The binder covers a mixed surface on a NUDIX domain-containing protein from the Bacteroidota/Chlorobiota group: a lysine-rich loop and the neighboring strands, which expose both hydrophobic and charged side chains. The binder itself is a helical minibinder of 69 residues.

Target sequence: MKKLIDVYPYRVDGKNVEFLILKRSSKKIYAHQWRMVGGKVQENEQYWKAALRELKEEISISPIKFWTVPSLNNFYEHSSDSIHHIPAFAAQMDSNDDNISLDDEHSGYYWVKADQINEYIHWPEQRRLIKMIDDILTNQQILPEWIIDIK

Starting binder sequence: HQSRAEILAEFEEALEDIAAQFAEVAEIEETGDYSELILGGQASVESPVAQIAQDFVDYVEDYKEKLLQ

This is the structural model for those sequences.
């Protein structure tokens, strides 16, 4: 069973929070679908380090704040009779940095508000986690124990 | 507004993309690495093969529609 991670990049301008979604290349399975950043954890790699590596590989910029979301992307996959627990990480991007450069597995990107997310992301757990992150950022606070020191 | 040569070139590129997607499925089956299917949160309601087949049908219909304009 491969270890996996999801990353939820976002930017903040005052009270406005937007999430980065990526469009899959026409050469990949699930072509043209909108997805969050994600990938495999390598041998002897920690989950959070894999999350930072995948983010850098896919969009070429680094976050200014990085934290673990206090929930997991969980689901049962019936064709393999598998239960998946995928750690979720939130990555605050600098709202003044517009130097996104996609890898060759993605053909475009878009910044969307949480209330628009259902137009693009069809997976219920990712929708739930995006709304959880949005609620934490707008109505609550990021707890110190969630913050990962990336400096 | 596209010429017929441009329409054919777009369709040929779409076929190359379909071939690349089937090659990815073959690699997944050979290695048993289903991570790409998993990363979307939940499995698609369709198998990778069924989705590629639908994309192919859509490309054929688009090609046909453009030729009839």
């Amino acid at each position: 069973m491969k270890k996996l991670i999801d990353v939820y990049p976002y930017r903040v301008d005052g009270k406005n929070v937007e999430f980065l979604i990526l469009k899959r290349s026409s050469k990949k399975i699930y072509a043209h679908q909108w997805r969050m950043v994600g990938g495999k954890v390598q041998e002897n790699e920690q989950y959070w380090k894999a999350a930072l590596r995948e983010l850098k590989e896919e969009i070429s910029i680094s976050p200014i704040k990085f934290w673990t979301v206090p929930s997991l992307n969980n689901f049962y996959e019936h064709s393999s009779d598998s239960i998946h627990h995928i750690p979720a990480f939130a990555a605050q991007m600098d709202s003044n940095d517009d130097n996104i450069s996609l890898d060759d597995e993605h053909s475009g990107y878009y910044w969307v508000k949480a209330d628009q997310i259902n137009e693009y992301i069809h997976w219920p757990e990712q929708r739930r986690l995006i709304k959880m992150i949005d609620d934490i950022l707008t109505n609550q606070q990021i707890l110190p124990e969630w913050i990962i020191d990336i400096k | 507004h596209q010429s017929r040569a441009e329409i054919l070139a777009e369709f040929e590129e779409a076929l190359e993309d379909i071939a690349a997607q089937f090659a990815e499925v073959a690699e997944i089956e050979e290695t048993g690495d289903y991570s790409e299917l998993i990363l979307g949160g939940q499995a698609s309601v369709e198998s990778p093969v069924a989705q590629i087949a639908q994309d192919f049908v859509d490309y054929v219909e688009d090609y046909k529609e453009k030729l009839l304009q």

At the start, the binder's first helix lays D17, Q21 and E24 along the target loop from S26 to I29. Its short second helix and the flanking loops reach target L4, R24, Y30, G39, K40, E77 and H84. All structures and outcomes here are computed rather than measured, with each effect inferred by comparing predicted interfaces. Every candidate is compared with the parent sequence, the best design up to that point, and replacements always refer to the binder.

With Y34R, predicted binding is improved. The tyrosine, in the loop before the second helix, has no consistent partner, whereas arginine forms a salt bridge with target E77. The backbone of binder L39 also gains a hydrogen bond to target R35. Pairing an idle position with an opposite charge is the likely benefit, and R34 enters the parent sequence.

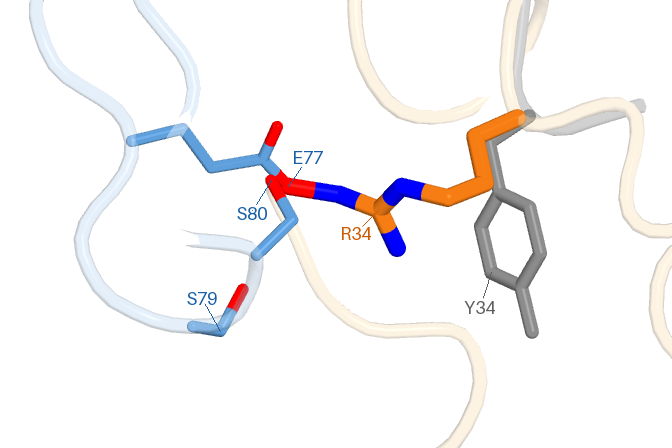
Y34R near target E77, S79 and S80, with the old side chain in gray, the new one in orange and target residues in blue. The close-ups each come from a single predicted structure, whose polar contacts are dashed; some don't hold up in repeat predictions, and the text doesn't count them.

D33N with L37H is strongly disfavored by the calculation. In the parent sequence, loop residue D33 touches target K2 and pairs with target K40, while L37 in the second helix rests against target Y30. The candidate has no reliable modelled placement, so its contacts are unknown. Removing the charge or making the leucine position polar could each be responsible.

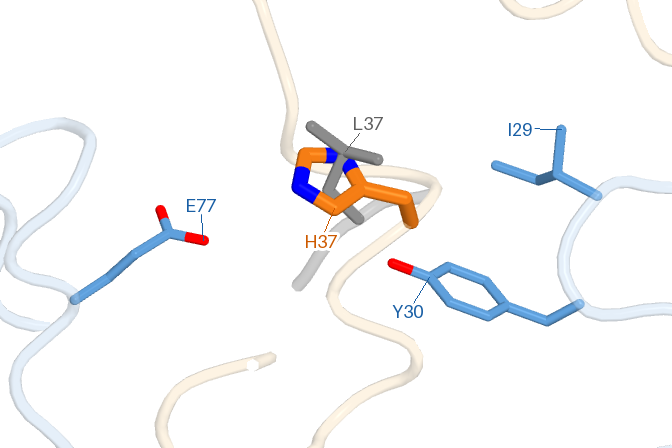
L37H with target I29, Y30 and E77.

The candidate carrying E24L and Q51K is predicted to bind much worse. Leucine keeps contact with target K28 and I29 but lacks the glutamate's salt bridge to K28 and hydrogen bond to the I29 backbone. Binder Q21 also loses its bond to the backbone of target S26. In the third helix, K51 meets target Y30, which the glutamine only grazes. The loss of polar anchors along the first helix is a plausible cause, though the lysine may contribute.

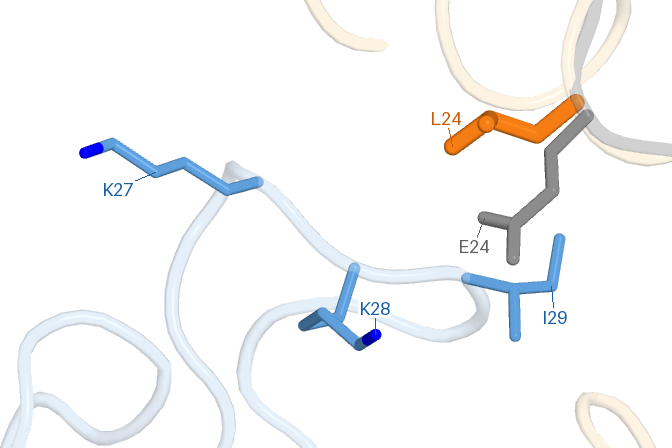
E24L beside target K27, K28 and I29, with the old binder superimposed on the new pose.

Together, G40M and S47P are predicted to strengthen binding. The glycine in the second helix has no stable contact, but methionine reaches target R24, Y30 and R35, even as binder L39 loses its backbone hydrogen bond. Loop position 47 has no regular partner as serine or proline. Filling the space at position 40 is the visible change, although proline might help by stiffening the loop. Both are carried forward.

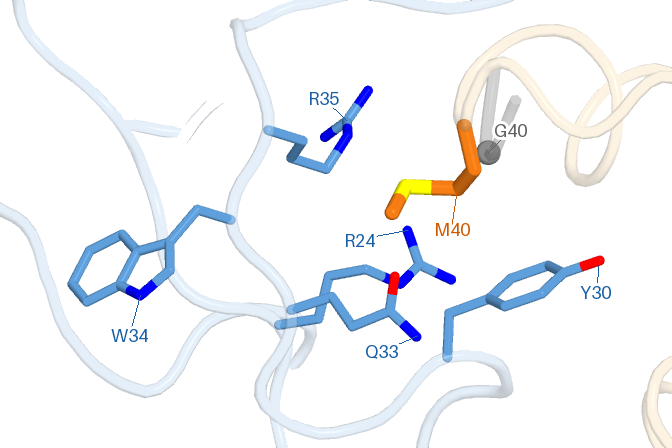
G40M among target R24, Y30, Q33, W34 and R35.

Combining D17G and P48Y makes predicted binding far weaker. Glycine gives up the hydrogen bond to target S26 and hardly reaches S26 or K27. Loop residue P48 lies against target I29 and Y30, while tyrosine keeps only Y30, and binder Q21 loses I29 too. Both replacements thin the contact with the target loop, and glycine may also destabilize the first helix.

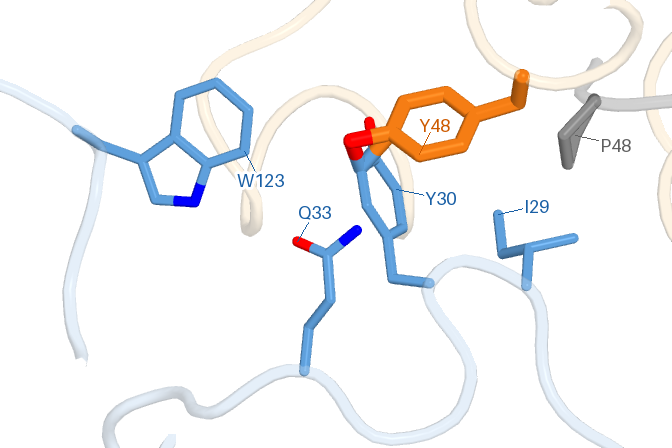
P48Y with target I29, Y30, Q33 and W123.

For I28V with I38L, predicted binding is reduced. Valine loses the first helix isoleucine's marginal contact with target I29. In the second helix, L38 keeps target L4 and F75 and adds H84, while binder E36 gains a salt bridge to target R35. The contacts do not readily explain this result.

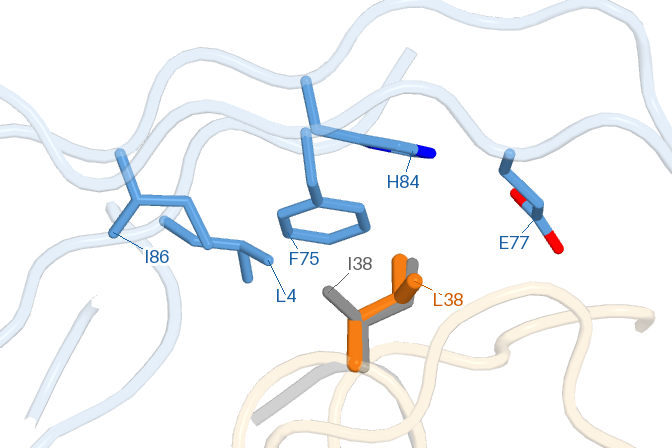
I38L near target L4, F75, E77, H84 and I86.

V25I and E36D together are predicted to weaken binding. Isoleucine turns a glancing contact between the first helix and target I29 into a fuller one. The shorter D36 keeps the salt bridge to target R24 and adds one to K28, but leaves I29, and binder L39 loses target G38. A small shift in the second helix might outweigh the gains, but neither replacement is tested alone.

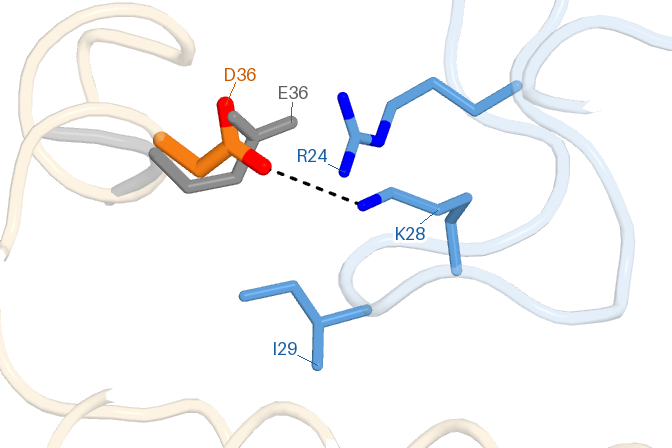
E36D beside target R24, K28 and I29.

Q42L paired with P48L is predicted to bind far worse. Both original loop residues contact target Y30, and P48 also meets target I29. The calculation cannot place the candidate with confidence. Since leucine and tyrosine at position 48 each accompany a large loss, the proline may help shape this loop, though both come with another replacement.

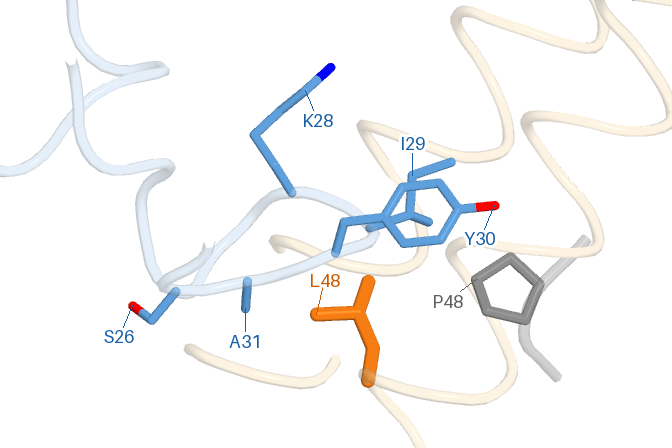
P48L near target I29, Y30 and A31, with the candidate superimposed on the earlier design's pose.

The calculation heavily disfavors Q21Y with L39Q. In the parent sequence, Q21 hydrogen-bonds to the backbone of target S26 and lies along K27 to I29, while L39 sits against target L4, G38 and G39. No dependable pose emerges. A bulky ring may fit the first site poorly, and a polar amide may be ill suited to the leucine and glycines of the second.

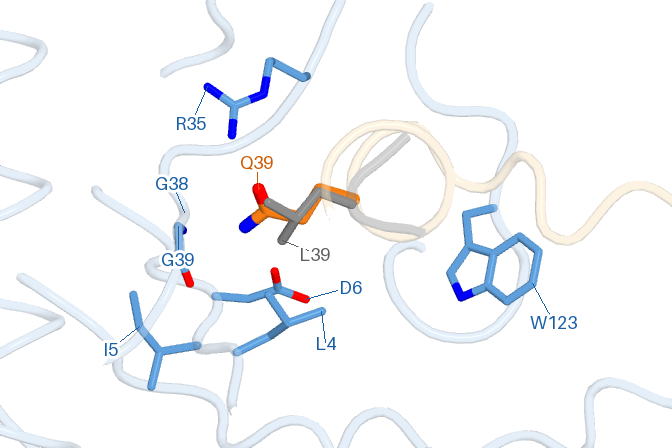
L39Q with target L4, R35, G38, G39 and W123.

With E24Q alone, predicted binding is weaker. Glutamine keeps the hydrogen bond to the backbone of target I29 and adds one to that of K27, but it cannot form the salt bridge with K28. Because the side chains are nearly the same size, this suggests that the negative charge matters beside these lysines.

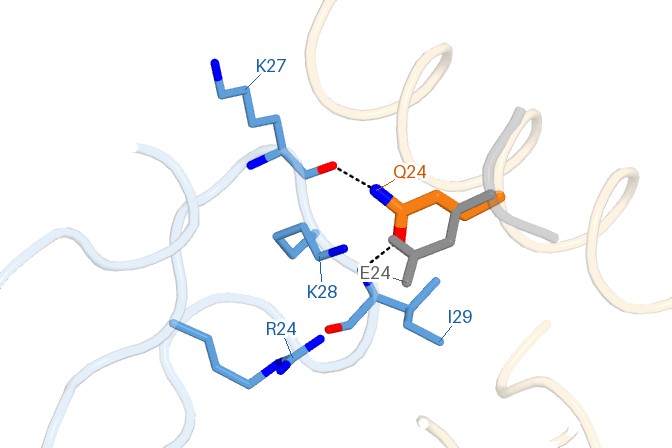
E24Q beside target R24, K27, K28 and I29.

The candidate with D17N and M40Y is predicted to bind better. Asparagine stays against target S26 and K27 without the hydrogen bond to S26. Tyrosine keeps the methionine's contacts with target R24, Y30 and R35, bonds through its backbone to R35, and gains a hydrogen bond to the backbone of target G38. Binder Q42 moves from target Y30 to R35 and the H122 backbone. A ring that fills the site and offers a hydroxyl seems a good match, although the credit cannot be divided here. Both replacements join the parent sequence.

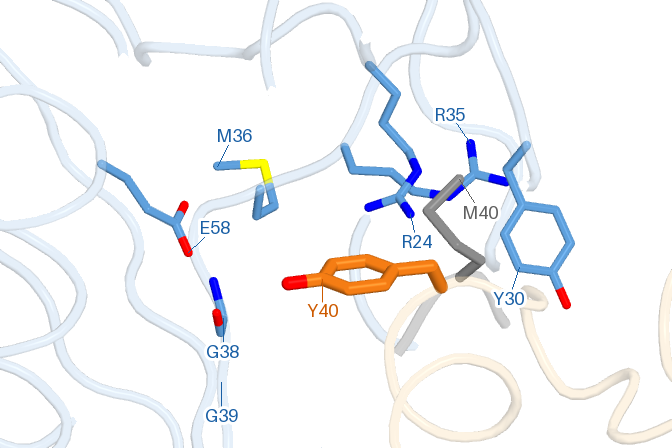
M40Y among target R24, Y30, R35, G38 and E58.

When Y40M is combined with Q51Y, predicted binding is reduced. Methionine occupies the same site but drops the hydrogen bonds to target R35 and G38, and binder Q42 returns from target R35 and H122 to Y30. Y51 gains contact with target Y30, where the glutamine has no lasting partner. The result is consistent with a preference for tyrosine at position 40, but Y51 could carry its own cost.

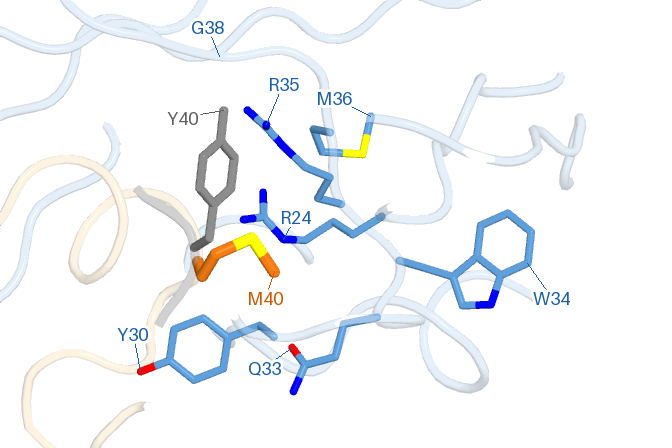
Y40M with target R24, Y30, R35 and G38.

N17Q is disfavored by the calculation. The longer amide gains a hydrogen bond to target S26 but loses contact with K27. Lying against both residues may be worth more here than that bond.

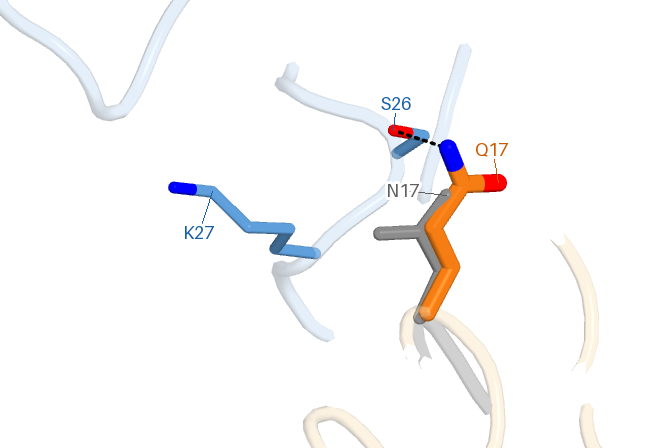
N17Q beside target S26 and K27.

Q21R with Y40G is predicted to weaken binding greatly. Arginine extends to target A31 and trades the hydrogen bond with the S26 backbone for one with the K28 backbone, bringing positive charge to a loop that is already basic. Glycine vacates the site among target R24, Y30 and R35, leaving a backbone bond to target Q33, and binder Q42 loses target R35 and its bond to H122. Either change could be costly.

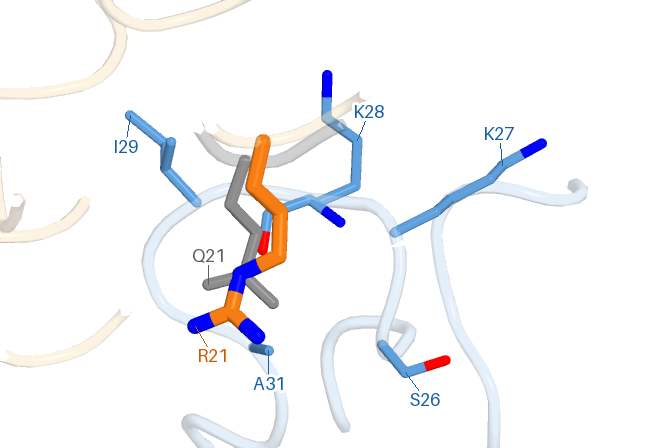
Q21R along target S26, K27, K28, I29 and A31.

N17D together with Q51Y is predicted to bind worse. Aspartate restores the hydrogen bond to target S26, and Y51 again meets target Y30. However, binder Y40 loses its bond to target G38, Q21 leaves target I29, and Q42 leaves target R35 while gaining N73 and F75. Y51 may disturb the fit, so this does not establish that asparagine is better than aspartate.

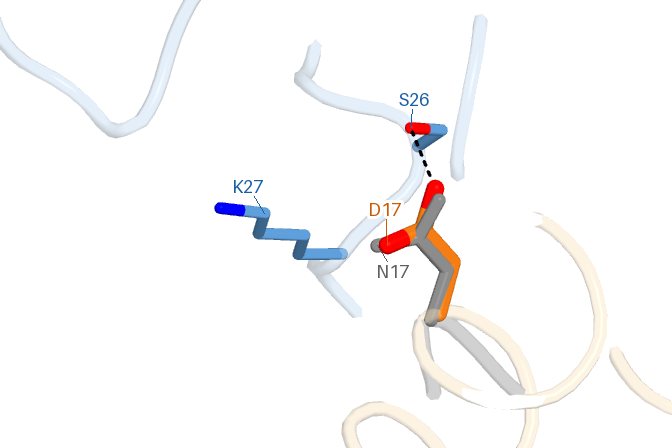
N17D beside target S26 and K27.

For Q21E with V45K, predicted binding is much weaker. Glutamate remains near target K27 and K28 but forms no salt bridge, and loses both I29 and the bond to the S26 backbone. In the loop, K45 leaves the valine's site on target F75 and E77 for S79, while binder Q42 and A43 lose contacts with target W123. Neither new charge finds a partner, which suggests that nearby opposite charges alone are not enough.

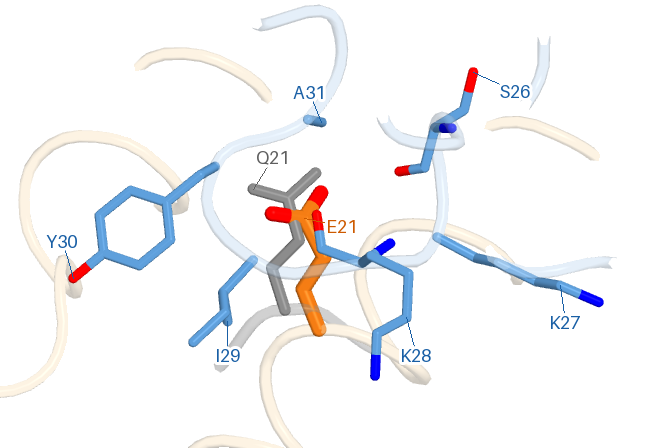
Q21E along the target loop from S26 to A31.

With E24Q and Y40M, predicted binding is sharply reduced. Q24 again lacks the salt bridge to target K28, although binder E36 picks one up. M40 loses the hydrogen bonds to target R35 and G38, and binder Q42 again loses target R35 and its bond to H122. The drop is larger than for E24Q alone in an earlier parent sequence, which fits separate contributions from the glutamate and the tyrosine.

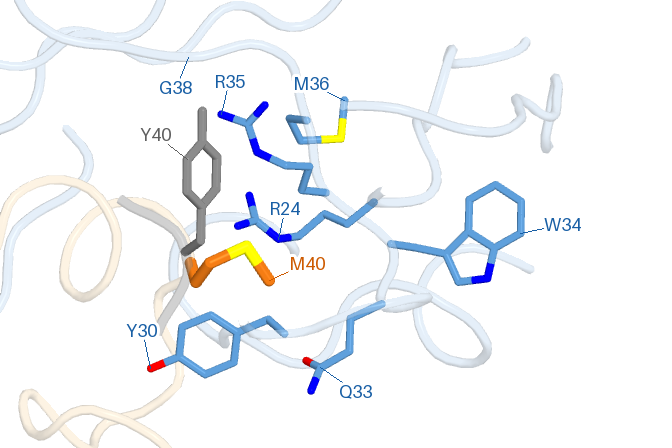
Y40M among target R24, Y30, Q33, R35 and G38.

The best design overall carries D17N, Y34R, G40Y and S47P. It has a confidently modelled interface and is predicted to bind far better than the starting sequence.

Final binder sequence: HQSRAEILAEFEEALENIAAQFAEVAEIEETGDRSELILYGQASVEPPVAQIAQDFVDYVEDYKEKLLQ

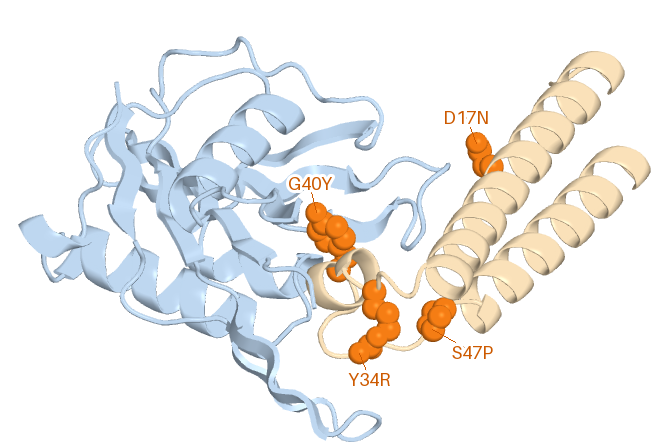
The final complex, with the target in pale blue, the binder in pale orange and side chains that differ from the start as orange spheres.

On this target, the predictions favor a first helix that follows the basic loop closely: a short polar residue at position 17 against target S26 and K27, glutamine at 21 bonding to the S26 backbone, and glutamate at 24 pairing with K28. They also favor arginine at 34 opposite target E77. These preferences at 17, 24 and 34 draw on single replacements, while the rest come from pairs and are less certain.

Around the second helix, the favored design keeps acidic D33 and E36 for target K40 and R24, and hydrophobic L37, I38 and L39 for target Y30, L4 and F75. Position 40 appears to want a large side chain among target R24, Y30 and R35, with tyrosine also bonding to the G38 backbone. In the following loop, binder Q42 reaches target H122 and W123, V45 covers target F75, and P48 meets target I29 and Y30.

The predictions argue against neutralizing E24, lengthening N17 or emptying position 40. More tentatively, they discourage replacing Q21 or P48, putting polar residues at 37, 39 or 45, and placing tyrosine or lysine at 51. Several disfavored candidates gain hydrogen bonds or salt bridges, so a new contact is best judged alongside the ones it displaces.